Single-residue changes in a minibinder designed against bacterial peptide deformylase

Target, bacterial peptide deformylase: MPKLLNIITHPNEILREKSVVIKKTDILKLEMKKLCEDMTLTMLEKDGVGLAAPQIGKNIRLAVVNTKSGPLHIFNPEIVKFSWTKEWGEEGCLSVPGVFGQVKRSKTIICNYTDKEGAPQSIEVSGLMARVFQHEIDHLDGILFIDKAKKIK

Starting binder: MSEEEEEEAFEEVRRRVKEIKRRSGNVSLAQLEKFLREVLKELGLKDKYESAVRFLIRHGLWRF

The two are predicted to dock like this:
């Protein structure tokens, strides 16, 4: 059965470390499959629309995003195109409880990633989904939304 | 609409979002956005989408 994981909160230094790339052979291991299931449960139970591995204490380049087709695990994600059009939007973070702010993000992005089967994938997302992707990928680089936010409350 | 009436309506939005999450389990972001727009339209708040999203984020229903 999937386990509910503990969320690491700011100012824990784990959140500031740059996450390491995951080898394809490690993606395919049973322990990684269990981690993906645990992260999905944790995201959903905590009312998250995304969750990055540093937030549960693992500095690896993995995140889960609750997409149109349900939870999507993105390994080694890389944004390869940012739209010129940007928009402000409210953000909050499971790892920065009680803090909210307006963050400027690209309206549309193209993100390359490796899926759970080890296959290369590319996805174009806009709006709130693009915001979620940018937010979660920032976590993998040790960047919290409060670094970019204005009108913090 | 007064600020109090708007906040009361957003609490109704919050309650309905919580309920659909409880009943459905794995609700995608796209489904939540669609549901939110339908609820806002029903409550006469279709112009308040961004405010409603902000309210839900602040009340822990859309965490990044």
């Amino acid at each position: 059965m999937p386990k509910l994981l503990n969320i690491i909160t700011h100012p824990n230094e784990i959140l500031r470390e740059k996450s390491v790339v995951i080898k394809k052979t490690d993606i395919l291991k049973l322990e990684m499959k269990k981690l993906c299931e645990d992260m999905t449960l944790t995201m959903l139970e905590k009312d998250g629309v995304g969750l990055a591995a540093p937030q549960i204490g693992k500095n690896i380049r993995l995140a889960v995003v609750n997409t149109k087709s349900g939870p999507l695990h993105i390994f080694n994600p890389e944004i390869v195109k940012f739209s010129w059009t940007k928009e402000w939007g409210e953000e909050g973070c499971l790892s920065v409880p009680g803090v909210f702010g307006q963050v400027k993000r690209s309206k549309t992005i193209i993100c390359n990633y490796t899926d759970k089967e080890g296959a290369p994938q590319s996805i174009e997302v806009s709006g709130l989904m693009a915001r979620v992707f940018q937010h979660e990928i920032d976590h993998l680089d040790g960047i919290l939304f409060i670094d970019k936010a204005k009108k913090i409350k | 609409m007064s600020e109090e009436e708007e906040e009361e309506a957003f609490e109704e939005v919050r309650r309905r979002v919580k309920e659909i999450k409880r009943r459905s389990g794995n609700v995608s972001l796209a489904q939540l956005e669609k549901f939110l727009r339908e609820v806002l339209k029903e409550l006469g708040l279709k112009d308040k989408y961004e405010s409603a999203v902000r309210f839900l984020i602040r009340h822990g229903l859309w965490r990044f």

All structures, and all judgments of whether a change strengthened, weakened or preserved binding, came from computation rather than measurement.

(1) In silico, Leu29→Val, in the binder's second helix, left affinity for the target about the same. Neither the starting design nor the variant could be placed reliably on the target, so the contacts of the shorter side chain could not be assessed. The starting design remained the template, the best design so far on which each change was made.

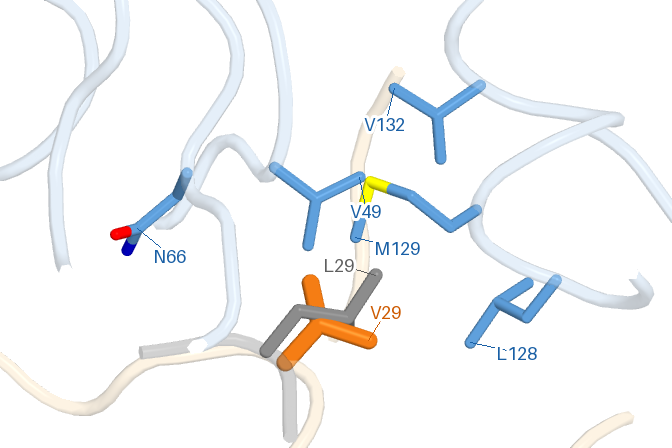
Leu29→Val near target Val49, Asn66, Leu128, Met129 and Val132, with the old side chain in gray, the new one in orange and target residues in blue. Dashes in these pictures mark polar contacts in a single prediction; some don't hold up in repeat predictions, and the text doesn't count them.

(2) For Trp62→Phe, in the binder's C-terminal loop, the predicted consequence was improved binding. The binder now took up a well-defined position, with Phe62 against target Leu128. The smaller ring may have fitted this hydrophobic surface more easily, although there were no reliable tryptophan contacts for comparison. This variant became the template.

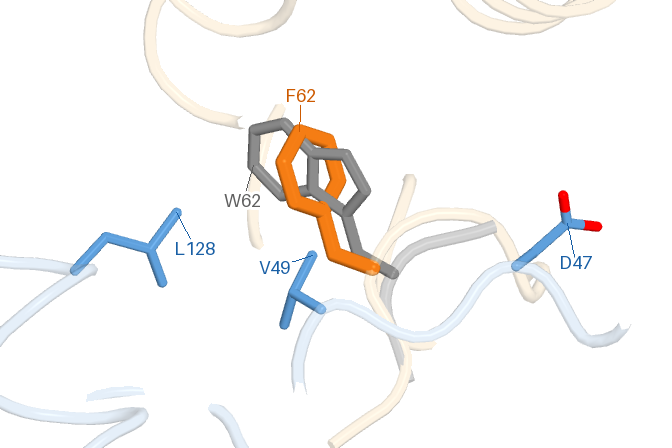
Trp62→Phe, with target Asp47, Val49 and Leu128.

(3) With Arg63→Gln in the same loop, the binder was expected to bind far more strongly. Both residues lay against target Leu94 and formed main-chain hydrogen bonds with target Asp47 and Val49. The differences arose elsewhere: binder Phe62 gained a backbone bond to target Asp47 and binder Phe64 reached target Leu128, while binder Leu29 lost its backbone bond to target Asn66. A shorter, neutral side chain perhaps let the loop settle more closely. The change was carried forward.

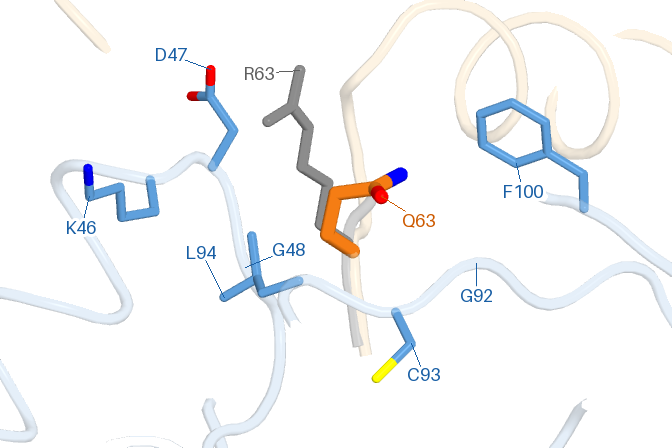
Arg63→Gln, with target residues including Asp47, Gly92, Cys93 and Leu94.

(4) In the calculations, Phe62→Leu made little difference to affinity. Leucine preserved the packing against target Val49 but lost the backbone bond to target Asp47. Other contacts were exchanged, with the backbone of binder Leu29, for example, bonding to target Asn66 instead of Thr67. Gains and losses may have offset each other, and the template kept Phe62.

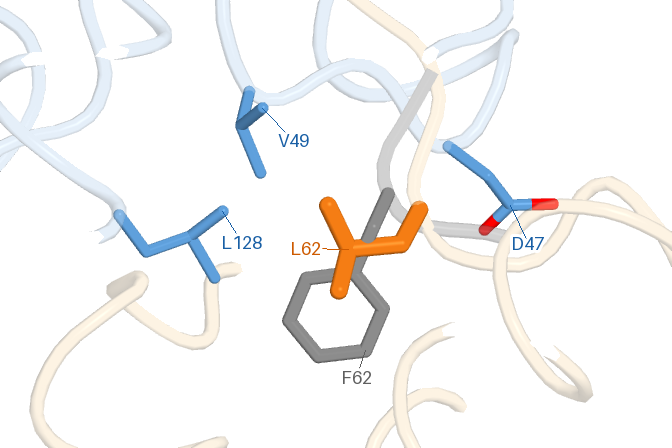
Phe62→Leu, with target Asp47, Val49 and Leu128.

(5) For Gln63→Thr, the computed result was poorer binding. Threonine retained the backbone bonds to target Asp47 and Val49, and touched target Cys93 as well as Leu94, but neighboring binder Phe62 lost its bond to Asp47. Branching close to the main chain may have strained the loop. Gln63 was retained.

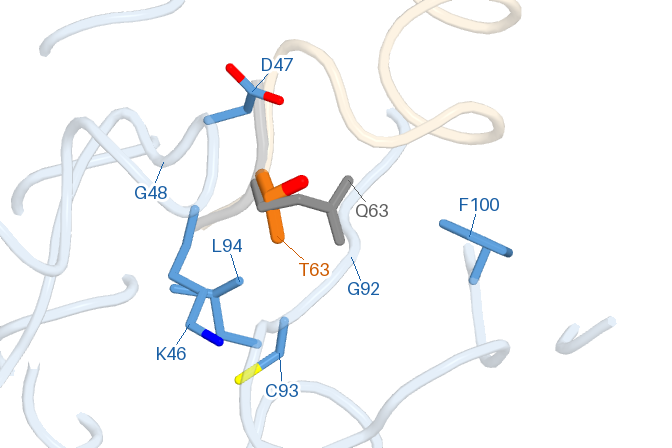
Gln63→Thr, with target residues including Asp47, Cys93 and Leu94.

(6) Carrying Asn26→Glu, in the loop before the second helix, the binder was predicted to bind about as strongly as before. Both side chains rested against target Leu44 and Pro71, and the added negative charge apparently found no partner. The template was unchanged.

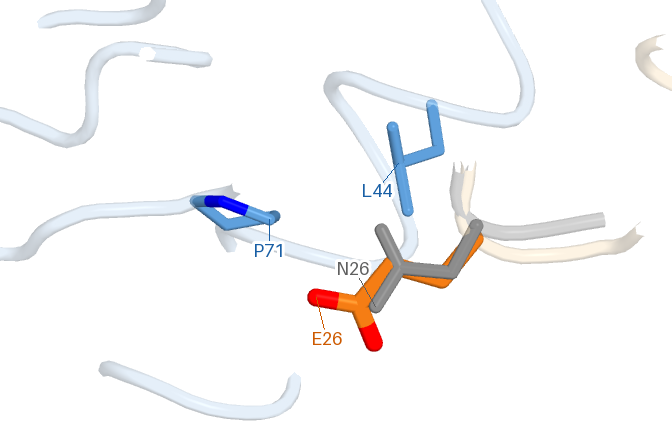
Asn26→Glu, with target Leu44 and Pro71.

(7) In silico, Ser28→Pro, just before the second helix, raised affinity. Serine had formed a hydrogen bond to the backbone of target Lys68. Proline instead lay against target Ser69 and Gly70, and binder Leu29 gained packing against target Asn66. The ring's nonpolar surface and its restraint of the backbone plausibly outweighed the lost bond. This variant became the template.

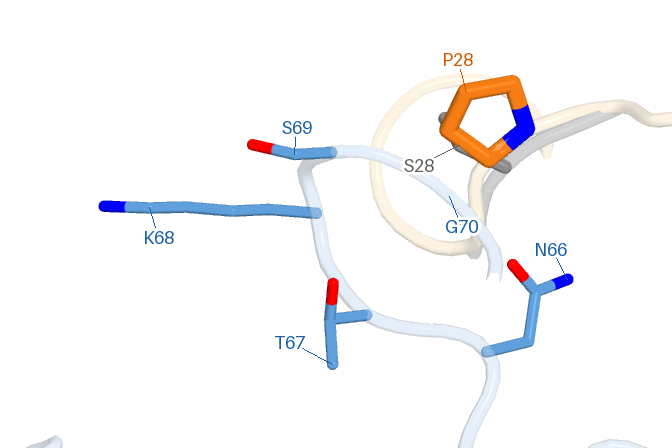
Ser28→Pro, with target residues Asn66 through Gly70.

(8) The modelled consequence of Glu33→Lys, in the second helix, was much weaker binding. Glutamate had only grazed target Leu128, lysine made no persistent contact, and binder Ile57 parted from target Phe100. These small differences did not account for so large an effect, although the charge reversal might have disturbed the binder's own helices. Glu33 was kept.

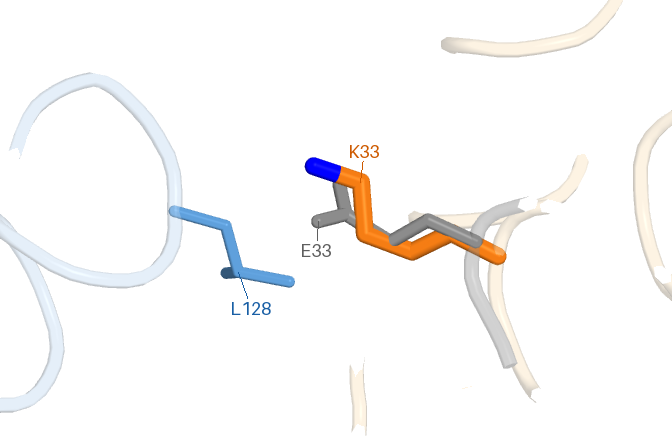
Glu33→Lys, with target Leu128.

(9) With Arg58→Phe in its third helix, the binder was expected to bind far less strongly. Arginine had packed against target Glu90 and Phe100 and formed a salt bridge with Glu90, despite the nearby positive charge of target Lys153. With phenylalanine, the binder no longer had a reliable position on the target. This suggested that an aromatic ring could not substitute for the charge pairing, and the change was discarded.

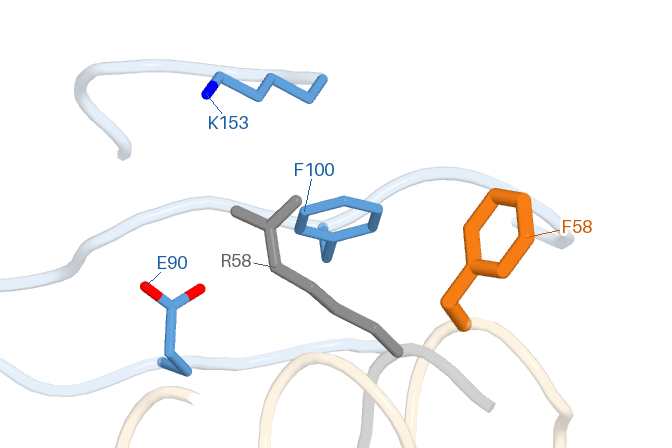
Arg58→Phe, with target Glu90, Phe100 and Lys153.

(10) In the calculations, Gly60→Ala, in the loop after the third helix, sharply lowered affinity. Either residue only brushed target Lys46 and Asp47, yet contacts were lost elsewhere: binder Leu29 with target Asn66, binder Ile57 with target Phe100, and the backbone bond from binder Phe62 to target Asp47. Glycine allows backbone angles that are costly for alanine, and the turn may have depended on them. The template kept Gly60.

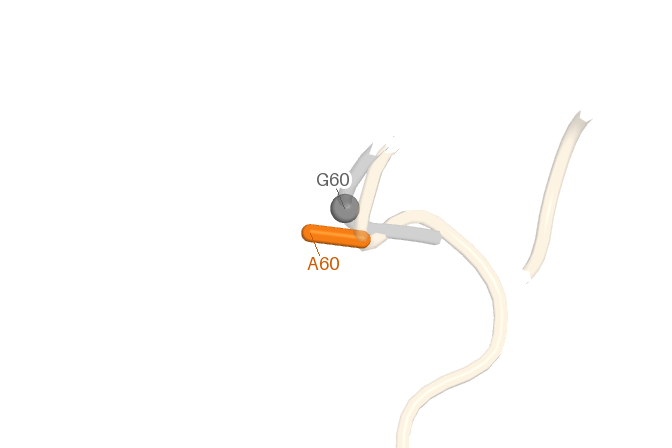
Gly60→Ala, with no target residue near enough to be drawn.

(11) For Val27→Thr, in the loop before the second helix, predicted binding worsened. The backbone hydrogen bond to target Asn66 persisted, so the contacts offered no explanation. Threonine resembles valine in shape but carries a hydroxyl, which may have suited the local packing less well. The change was not adopted.

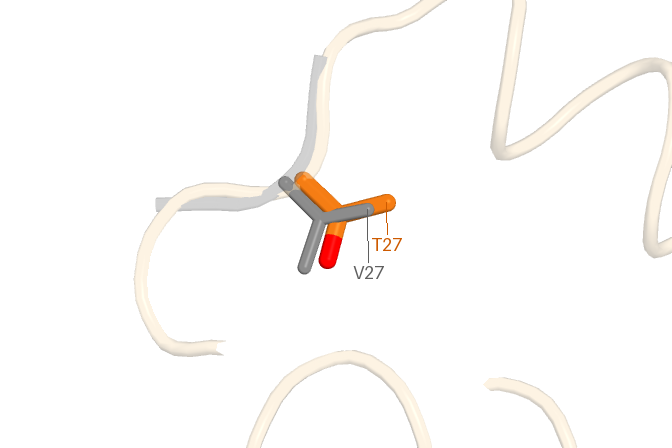
Val27→Thr, with no target residue within drawing range.

(12) After Phe64→Met at its C-terminus, the binder was predicted to bind more strongly. Methionine kept the backbone bonds to target Gly92 and Leu94 and the packing against target Glu91, Arg131, Val132 and His135, while giving up packing against Gly92 and Leu128. Since no contact was added, the gain may have come from a flexible hydrophobic chain fitting this pocket more comfortably than a rigid ring. Met64 entered the template.

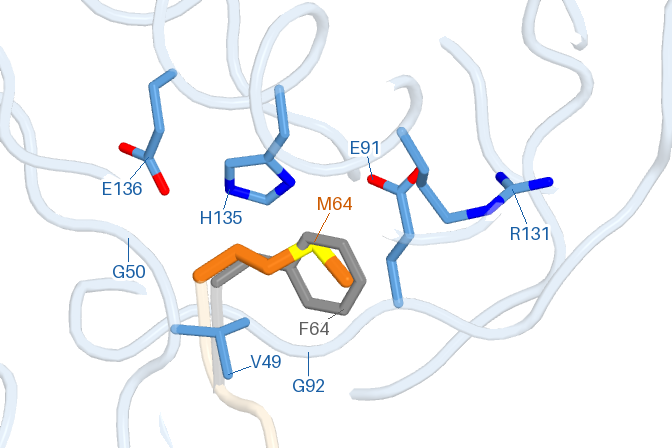
Phe64→Met, with target residues including Glu91, Gly92, Arg131 and His135.

(13) In silico, Val27→Tyr lowered affinity. Tyrosine formed a hydrogen bond to target Asp47, but the backbone bond to target Asn66 disappeared, as did the contact between binder Glu33 and target Leu128. The large ring may have displaced the loop at a cost that the new bond did not repay. Val27 stayed.

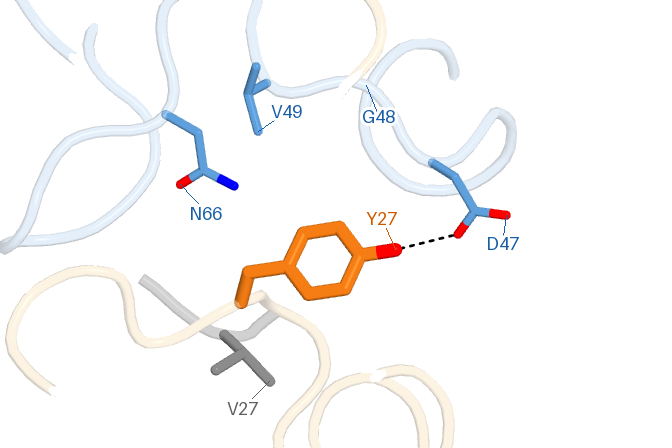
Val27→Tyr, with target Asp47, Gly48, Val49 and Asn66.

(14) The computed effect of Val27→Ile was weaker binding. The backbone bond to target Asn66 was preserved, leaving the result unexplained by contacts. Together with the threonine and tyrosine variants, it suggested a preference for a side chain both small and nonpolar. The template was unchanged.

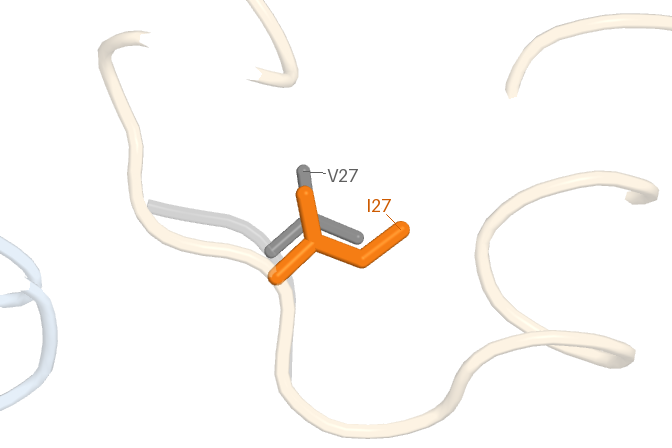
Val27→Ile, with no target residue close enough to appear.

(15) With Leu61→Val in its C-terminal loop, the binder was expected to bind much less strongly. Leucine had rested against target Asp47, which valine scarcely reached. Binder Gln63 gained a hydrogen bond to the backbone of target Cys93, but binder Asn26 lost target Pro71, and binder Pro28 lost target Ser69 and Gly70. Leucine's length may therefore have helped seat both binder loops together. Leu61 was retained.

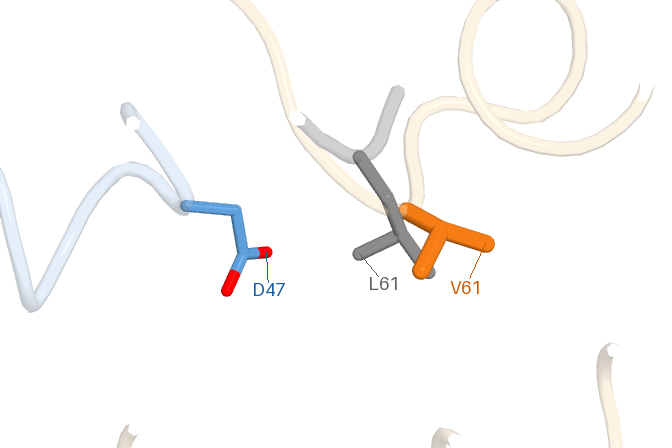
Leu61→Val, with target Asp47.

(16) In the calculations, Phe62→Gly greatly reduced affinity. The backbone bond to target Asp47 survived, but the side-chain packing against target Val49 was gone. Although binder Met64 now touched Val49, binder Leu29, Ile57 and Arg58 lost packing against target Asn66, Glu91 and Glu90, respectively. As leucine had been tolerated here, hydrophobic bulk seemed to matter more than aromaticity. The template kept Phe62.

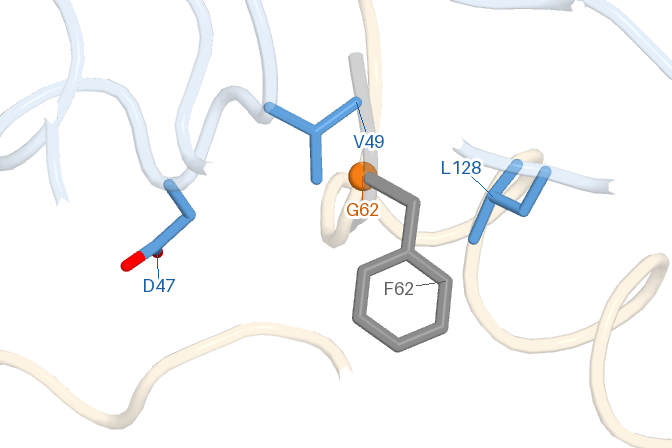
Phe62→Gly, with target Asp47, Val49 and Leu128.

(17) For Ala30→Gly, early in the second helix, predicted binding improved. Alanine had packed against target Lys68, whereas glycine only skimmed Thr67 and Lys68. Adjacent binder Leu29 gained a backbone hydrogen bond to target Asn66 and packing against Thr67, although it left target Met129 and binder Glu33 left target Leu128. Removing the methyl group probably let the helix end approach this target loop. The change was kept.

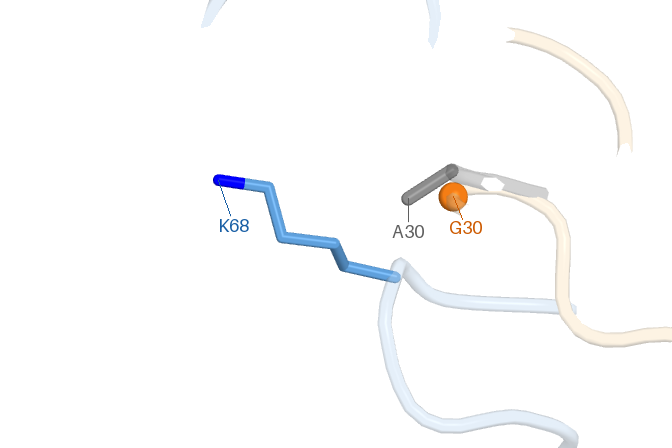
Ala30→Gly, with target Lys68.

The best design overall was variant 17, which combined Ser28→Pro, Ala30→Gly, Trp62→Phe, Arg63→Gln and Phe64→Met. Its interface was modelled with confidence, and its predicted binding was far better than that of the starting design.

Final binder: MSEEEEEEAFEEVRRRVKEIKRRSGNVPLGQLEKFLREVLKELGLKDKYESAVRFLIRHGLFQM

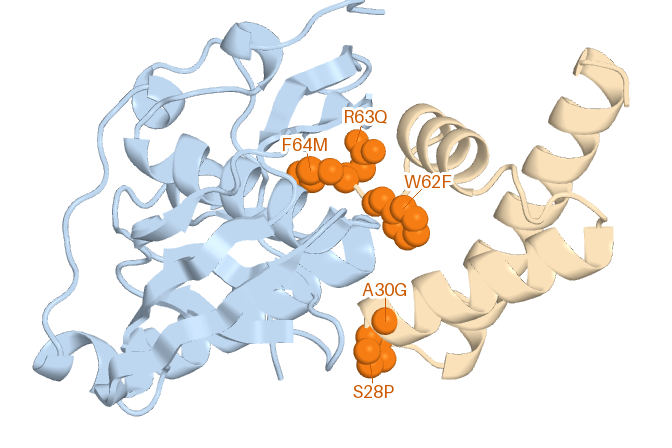
The whole final complex, with the target in pale blue, the binder in pale orange and the side chains that differ from the start as orange spheres.

Against this target, the predictions favored a binder whose C-terminal residues 62 to 64 paired their backbone with that of target Asp47, Val49, Gly92 and Leu94. Binder position 62 called for a hydrophobe against target Val49, with phenylalanine or leucine preferred to tryptophan or glycine. Glutamine suited position 63 better than arginine or threonine, and methionine at 64 suited the pocket lined by target Glu91, Arg131, Val132 and His135 better than phenylalanine. Binder Gly60 and Leu61 appeared to support this segment through a flexible turn and a sufficiently long nonpolar side chain.

Along target Asn66 to Pro71, the predictions favored the compact binder residues Val27, Pro28 and Gly30 around Leu29, while position 26 accepted asparagine or glutamate. Positive side chains complemented the target's acidic residues: binder Arg58 paired with target Glu90, and binder Lys18 and Lys21, which were never varied, with target Asp47. The changes most to be avoided, by prediction, were placing an aromatic ring at binder position 58, reversing the charge at 33, enlarging Gly60, shortening Leu61 and removing the side chain at 62.